A tryptophan in a short helix near the C-terminus was the most distinctive residue of this site, offering a broad aromatic face to an approaching binder. The target was the cobalamin biosynthesis protein CobQ from Oscillospiraceae, or possibly one domain of it, and the binder was a helical minibinder of 64 residues.

Target sequence: MEYVRKVTLITGDYGCGKTNLAVNLALFLAEKGKVSLVDIDSVNPYFRAADFAEMLAEKGVDVVFPQFANTNLDIPAFNFDLEAIVSKSDFTIIDAGGSEAGAYPAGRFESFFRALGSDFSALYVFNMYRLCGRSAEQVCETLRDVENACRVKCTALVNNSNLGAETTPETVRNSADFTDEASRISGLPIAFTSVCENEEQKDGFFPVKRLVKLPWEDFSEE

Starting binder: NKLRRMIIKHLYRMSQLMFFYFLQKYGGDVDKAFKILKKSEMFKEYLKDSGKNPEEVLEEFLSQ

A model of the two together, with the target as the first chain:
């Protein structure tokens, strides 16, 4: 887990599943130290790390989320002190919203992130099965838009390619070529590939539980 | 205004994701998938903010 540092900012492509990844990383790190999970996703009201705060607290993860200061399209005010949270934690995971819109609020912490040096990393998460026809080039364009919005250079990619409940080992294997192409285009290393928790452990694989779903995945027309 | 444009683009892409999720779930049934999408608050917000009508957006989704 070379790219999971004292402070890890999680960003991502549209619909990439970054919140599920963030929750899984927090639970993994909670076995190693005191973890804070900071939810700054202002663009996704439907499923957020905050919705799991009680379960996460039972497992040693302190969830921090903003309270609304206004409802207009301007940047909402945050009611927390990120530096204080980081100083009290062994690990801090910051779950930004997906896309440039979701990453935009993180830009207010640019100076703090820069001061952390090698204690800071920014992960860019993607799911190739949620591209809706977009190419690896376009996913990497979104990566650059995210970097510009949050004023942070991404450190590594995370391959979170999956089909939810229908994910198989072949699903993951079939994502390798796209992941390598995204790495080549972006110039970024691949931090890890997420896999089902029952998969055999390999270098570069991170086992995840499917804890956070898209809001419509349980939808019934009836 | 810059943030507003980012949010509109985000809503478009998330609406597109929802549409194609249901399109696949219902075996390519465009009318059913789109009927479900039109009920969502996310898509309603996109239409309001973009000024587009639903059929215009459907054509955009299907042309990709």
């Amino acid at each position: 887990m070379e790219y999971v540092r004292k402070v890890t900012l999680i960003t991502g492509d549209y619909g990439c599943g970054k919140t599920n990844l963030a929750v899984n990383l927090a639970l993994f790190l909670a076995e190693k130290g005191k973890v804070s999970l900071v939810d700054i996703d202002s663009v996704n009201p439907y499923f957020r790390a905050a919705d799991f705060a009680e379960m996460l607290a039972e497992k040693g993860v302190d969830v921090v989320f903003p309270q609304f200061a206004n409802t207009n399209l301007d940047i909402p005010a945050f009611n927390f002190d990120l530096e204080a949270i980081v100083s009290k934690s062994d690990f801090t995971i910051i779950d930004a919203g997906g896309s440039e819109a979701g990453a935009y609020p993180a830009g207010r912490f640019e100076s703090f992130f820069r001061a952390l040096g090698s204690d800071f990393s920014a992960l860019y998460v993607f799911n190739m099965y949620r591209l809706c026809g977009r190419s690896a080039e376009q996913v990497c364009e979104t990566l650059r838009d995210v970097e510009n919005a949050c004023r942070v250079k991404c450190t590594a990619l995370v391959n979170n390619s999956n089909l939810g409940a229908e994910t198989t080992p072949e699903t993951v294997r079939n994502s390798a070529d796209f992941t390598d192409e995204a790495s080549r285009i972006s110039g970024l290393p691949i931090a890890f590939t997420s896999v089902c928790e029952n998969e055999e452990q390999k270098d570069g694989f991170f086992p995840v539980k499917r804890l956070v779903k898209l809001p419509w995945e349980d939808f019934s027309e009836e | 205004n810059k943030l507003r444009r980012m949010i509109i683009k985000h809503l478009y892409r998330m609406s597109q994701l929802m549409f194609f999720y249901f399109l696949q779930k219902y075996g390519g049934d465009v009318d059913k998938a789109f009927k479900i999408l039109k009920k969502s608050e996310m898509f309603k917000e996109y239409l309001k903010d973009s000024g587009k009508n639903p059929e215009e957006v459907l054509e955009e989704f299907l042309s990709q």

All structures and binding outcomes here were computational predictions, not measurements.

The binder's first helix ran across the site. Near its start, L3 and M6 lay against the target's Y104. In the middle, H10 met the target's Y14 and V43 and hydrogen-bonded to S99. Farther along, binder residues L17, M18, Y21 and F22 gathered around the tryptophan, target W216, joined by M42 from the third helix.

## Variant 1: R4F

R4, in the binder's first helix, had no lasting contact with the target. With phenylalanine in its place, predicted affinity was essentially unchanged. The ring found no steady partner either, although binder R13 now touched target R134. Position 4 probably lay too far outside the interface for a hydrophobic group to help, and the edit was not kept.

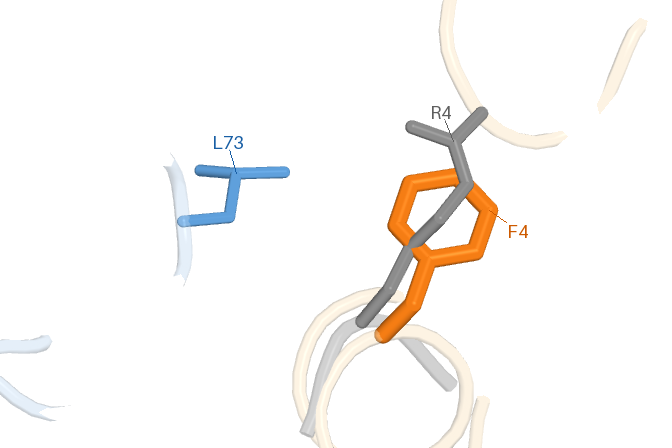
R4F near target L73, with the old side chain in gray, the new one in orange and target residues in blue. The close-ups each come from a single predicted structure, whose polar contacts are dashed; the text goes by what most predictions agree on, which may be fewer bonds.

## Variant 2: M42Y

M42 reached from the binder's third helix to target W216. Predicted affinity increased when it became tyrosine, making this the best design so far.

Y42 settled against a different patch, the target's P45 and Y46. Aromatic rings stack well with proline and with each other, which may explain the gain. The first helix also made new contacts: H10 hydrogen-bonded to the backbone of target G98 and touched A101, while binder M14 reached W216.

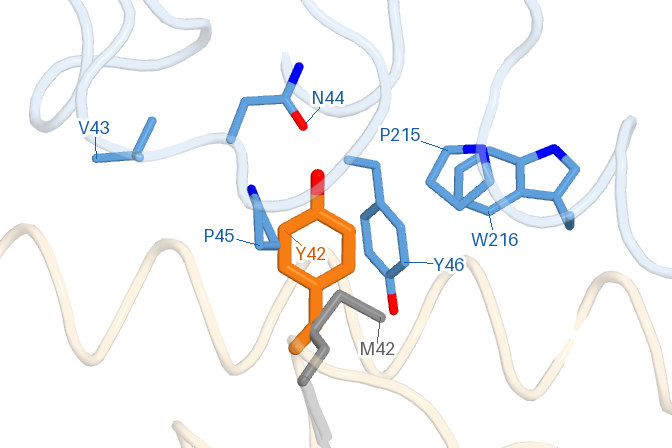
M42Y beside target residues V43 to Y46, P215 and W216.

## Variant 3: R13E

Binder R13 lay along target Y14, with its positive charge close to that of target R134. Reversing the charge with glutamate brought a large decrease in predicted affinity, and the edit was discarded.

The variant had no reliably modelled binding position, so its contacts could not be read. Glutamate might have been expected to pair with R134. One possibility was that a shorter, negatively charged side chain made a poor cover for the Y14 ring.

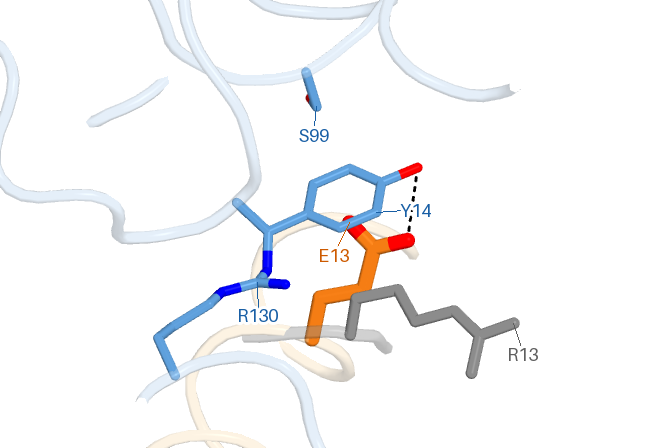
R13E with target Y14, S99 and R130.

## Variant 4: Y42W

Here the binder's Y42, resting on target P45 and Y46, was enlarged to tryptophan. Predicted affinity decreased sharply, so tyrosine stayed.

W42 kept Y46 but left P45, reaching toward the target's P215, W216 and F219. New contacts appeared elsewhere, including a salt bridge from binder K9 to target E100. However, binder H10 lost its hydrogen bonds to G98 and S99 and its contact with A101. The larger ring probably shifted the binder, and the gains at the edges did not repay the losses at the center.

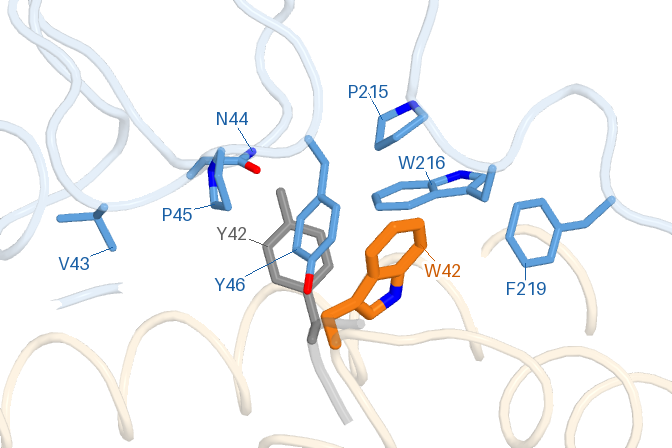
Y42W among target residues V43 to Y46, P215, W216 and F219.

## Variant 5: L3Y

L3, at the start of the binder's first helix, touched only target Y104. Tyrosine at this position increased predicted affinity and joined M42Y in the best design so far.

Y3 held on to Y104 and extended to the target's D74 and P76. The likely advantage was reach: a flat ring with a polar tip could span a partly exposed patch that leucine covered only at one end.

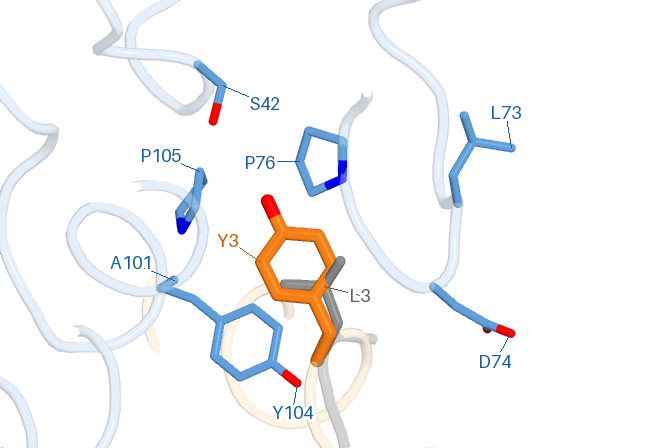
L3Y with nearby target residues including D74, P76 and Y104.

## Variant 6: M18K

The binder's M18, which leaned on target W216, was changed to lysine. The result was a decrease in predicted affinity, and methionine was retained.

K18 still touched W216, but binder I36 lost its contact with target F219. Lysine can lie along an aromatic ring, yet its charged end is costly to shield from water. This hydrophobic cluster probably suited a neutral chain better.

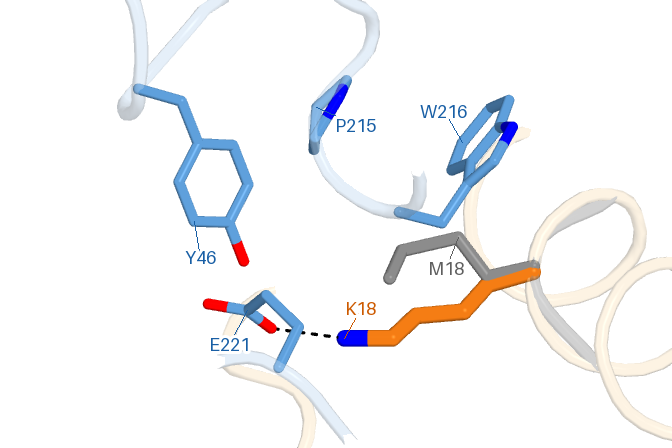
M18K with target Y46, P215, W216 and E221.

## Variant 7: L17Y

Binder L17 sat among the target's R130, C132 and W216. On replacing it with tyrosine, predicted affinity decreased, and the edit was dropped.

Y17 kept C132, touched Y14 and L131, and hydrogen-bonded to R134, but it gave up R130 and W216. The ring apparently did not fit where leucine had, and a new hydrogen bond seemed a poor exchange for that packing.

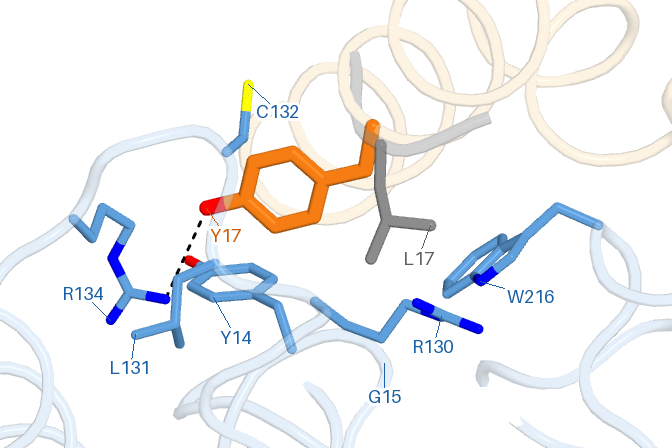
L17Y surrounded by target Y14, G15, R130, L131, C132, R134 and W216.

## Variant 8: M6A/L47V

Binder M6 contacted the target's E100, A101 and Y104, while L47, in the third helix, had no regular target partner. Together the two edits increased predicted affinity, and both were carried into the best design so far.

A6 kept E100 and A101 but no longer reached Y104, and V47 stayed out of the interface. Binder I7 gained contact with A101, while binder Y26 lost target E221. A smaller residue at position 6 may have let the two helices sit closer, although this variant could not separate the effects of the two edits.

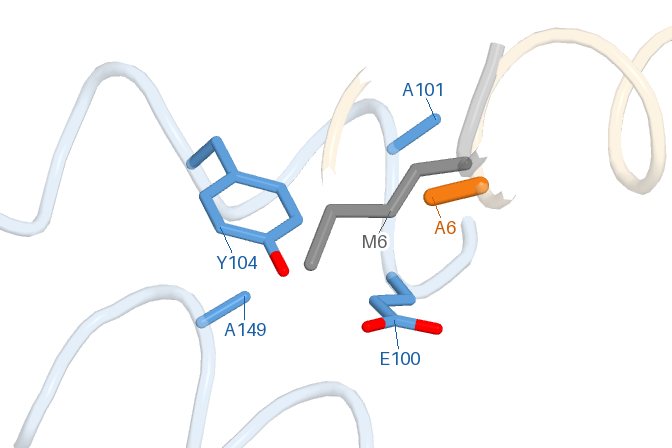
M6A with target E100, A101, Y104 and A149.

## Variant 9: L17I

The binder's L17, still against target R130, C132 and W216, was next exchanged for its isomer, isoleucine. Predicted affinity hardly moved, so leucine remained.

I17 preserved those contacts and added target Y14. Taken with L17Y, this suggested that the space accepted either branching pattern in a medium-sized aliphatic side chain more readily than a ring.

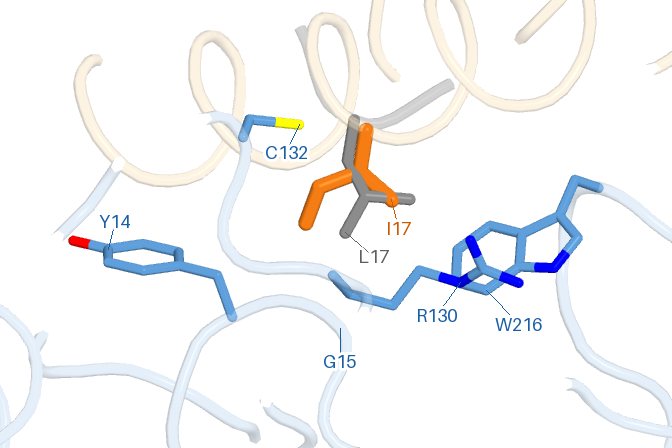
L17I with target Y14, G15, R130, C132 and W216.

## Variant 10: N1Y/Y21H

The binder's N1 hydrogen-bonded to target D74, and its Y21 lay against target R130 and W216. A steep decrease in predicted affinity followed the paired edits, and neither was kept.

Y1 only grazed D74, without the hydrogen bond. The smaller H21 retained W216 but lost R130, while binder L17 picked up target Y14. Each edited position had given up an interaction, so either or both could have caused the decline.

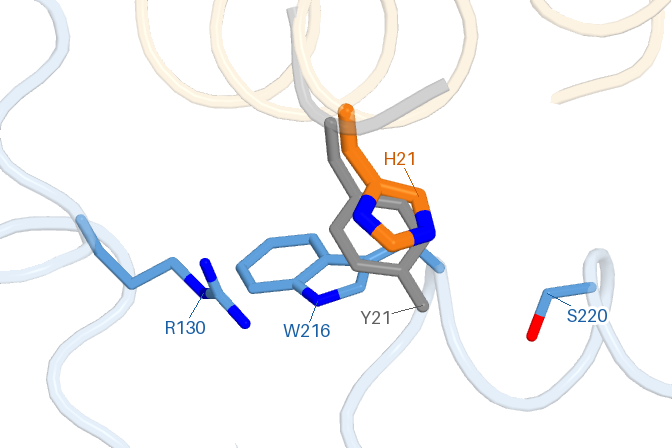
Y21H with target R130, W216 and S220.

## Variant 11: Y21W

This edit enlarged the binder ring that touched target R130 and W216. It made no appreciable difference to predicted affinity, and Y21 stayed.

W21 kept both partners and also reached target E217. Unlike position 42, position 21 seemed to have room for tryptophan. A ring large enough to span R130 and W216 may have been all it needed.

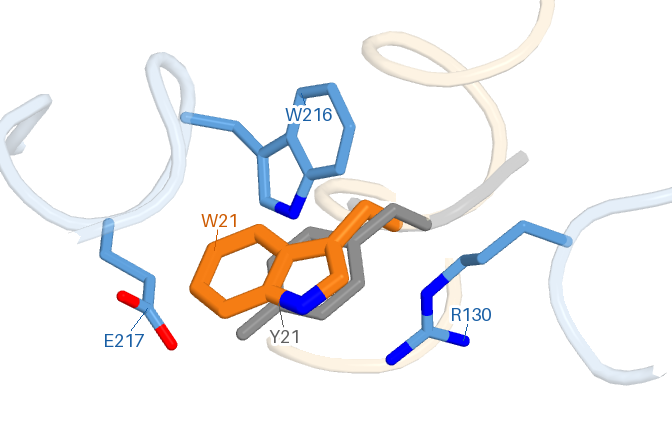
Y21W with target R130, W216 and E217.

## Variant 12: K32M

K32, in the binder's second helix, touched target E221 and formed a salt bridge with it. Predicted affinity held level with methionine there, and the edit was not adopted.

M32 made no persistent target contact, so the salt bridge had gone at no evident cost. E221 belonged to the target's terminal tail, where flexibility and competition from water probably made an ion pair worth little.

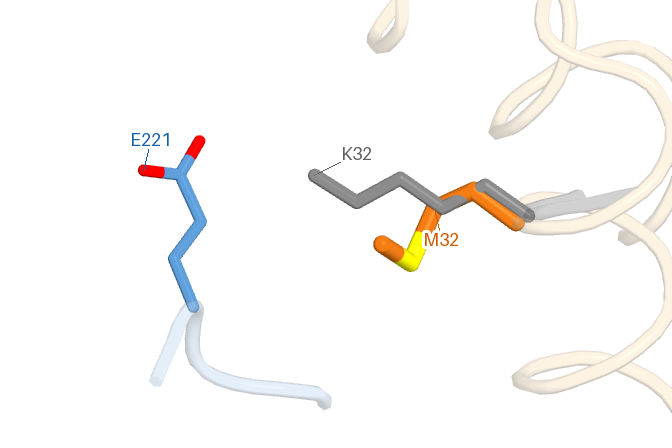
K32M beside target E221.

## Variant 13: R13M

Binder R13, lying on target Y14 near the like charge of R134, was changed to methionine. Predicted affinity was about the same, leaving arginine in place.

M13 touched both Y14 and R134, and binder K9 also reached Y14. Neither removing the positive charge here nor reversing it in R13E had helped, so repulsion from R134 was probably minor. Arginine and methionine both offered a long chain to lay over Y14, with no negative charge.

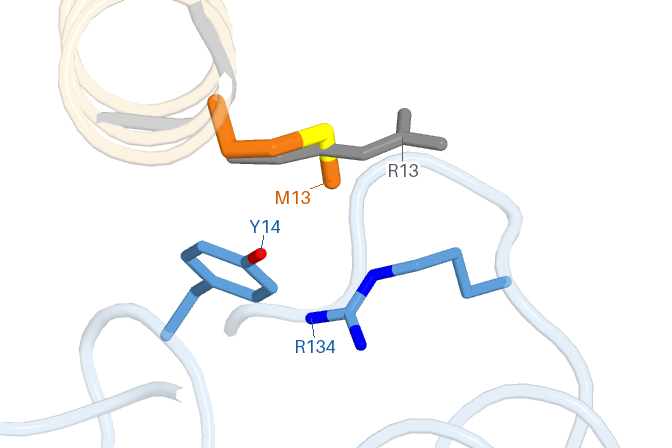
R13M with target Y14 and R134.

## Variant 14: A6L

Binder A6, in contact with target E100 and A101, was enlarged to leucine. Predicted affinity decreased, and alanine was kept.

L6 reached target Y104, as methionine had, and other contacts appeared, including a hydrogen bond from binder Y3 to target S42. But binder I7 lost A101, reversing the gain seen with M6A/L47V. Because V47 was unchanged, this comparison supported the idea that bulk at position 6 held the helices apart.

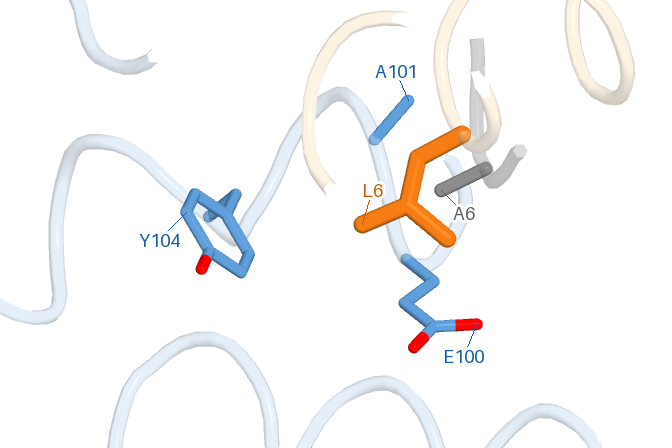
A6L with target E100, A101 and Y104.

## Variant 15: R13T/Q16W

On the binder's first helix, R13 covered target Y14 and Q16 touched target C132. With both edited, predicted affinity decreased, and the pair was set aside.

T13 still met Y14, and binder L17 gained contact with it. W16 lost C132 and merely brushed target L131. Threonine is short and a poor helix former, and the tryptophan found little surface to cover, but the loss could not be assigned to either edit alone.

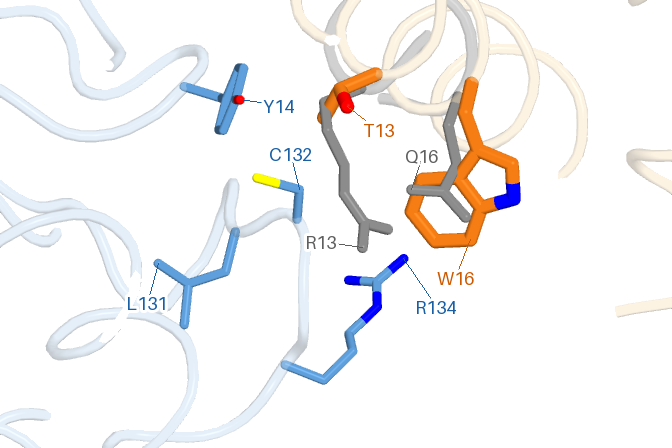
R13T/Q16W with target Y14, L131, C132 and R134.

## What the target wanted

The best design overall was variant 8, which carried L3Y/M6A/M42Y/L47V. Its predicted affinity had increased greatly from the start, and its interface was modelled with confidence.

Final binder: NKYRRAIIKHLYRMSQLMFFYFLQKYGGDVDKAFKILKKSEYFKEYVKDSGKNPEEVLEEFLSQ

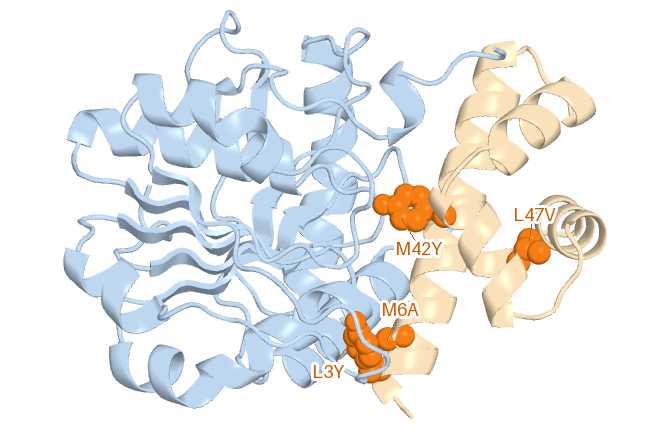
The final complex, with the target in pale blue, the binder in pale orange and side chains that differ from the start as orange spheres.

The predictions favored a long binder helix with tyrosine at position 3, covering target D74 to P76 and Y104, and a small residue at position 6 against E100 and A101. A second tyrosine, at binder position 42, suited target P45 and Y46. Binder H10 was never edited, but its hydrogen bonds to target G98 and S99 appeared worth protecting.

Over target Y14, the predictions favored a long side chain at binder position 13, either arginine or methionine. Around target R130, W216 and F219, they favored leucine or isoleucine at position 17, methionine over lysine at 18, and tyrosine or tryptophan at 21, with the untested F22 completing the cluster. Positions 4 and 32 seemed to matter little.

The choices to avoid, on these predictions, were glutamate at 13, lysine at 18 and excess bulk at 6, 17 or 42, along with the pairs N1Y/Y21H and R13T/Q16W. Extra contacts were favored only when they left the existing fit intact.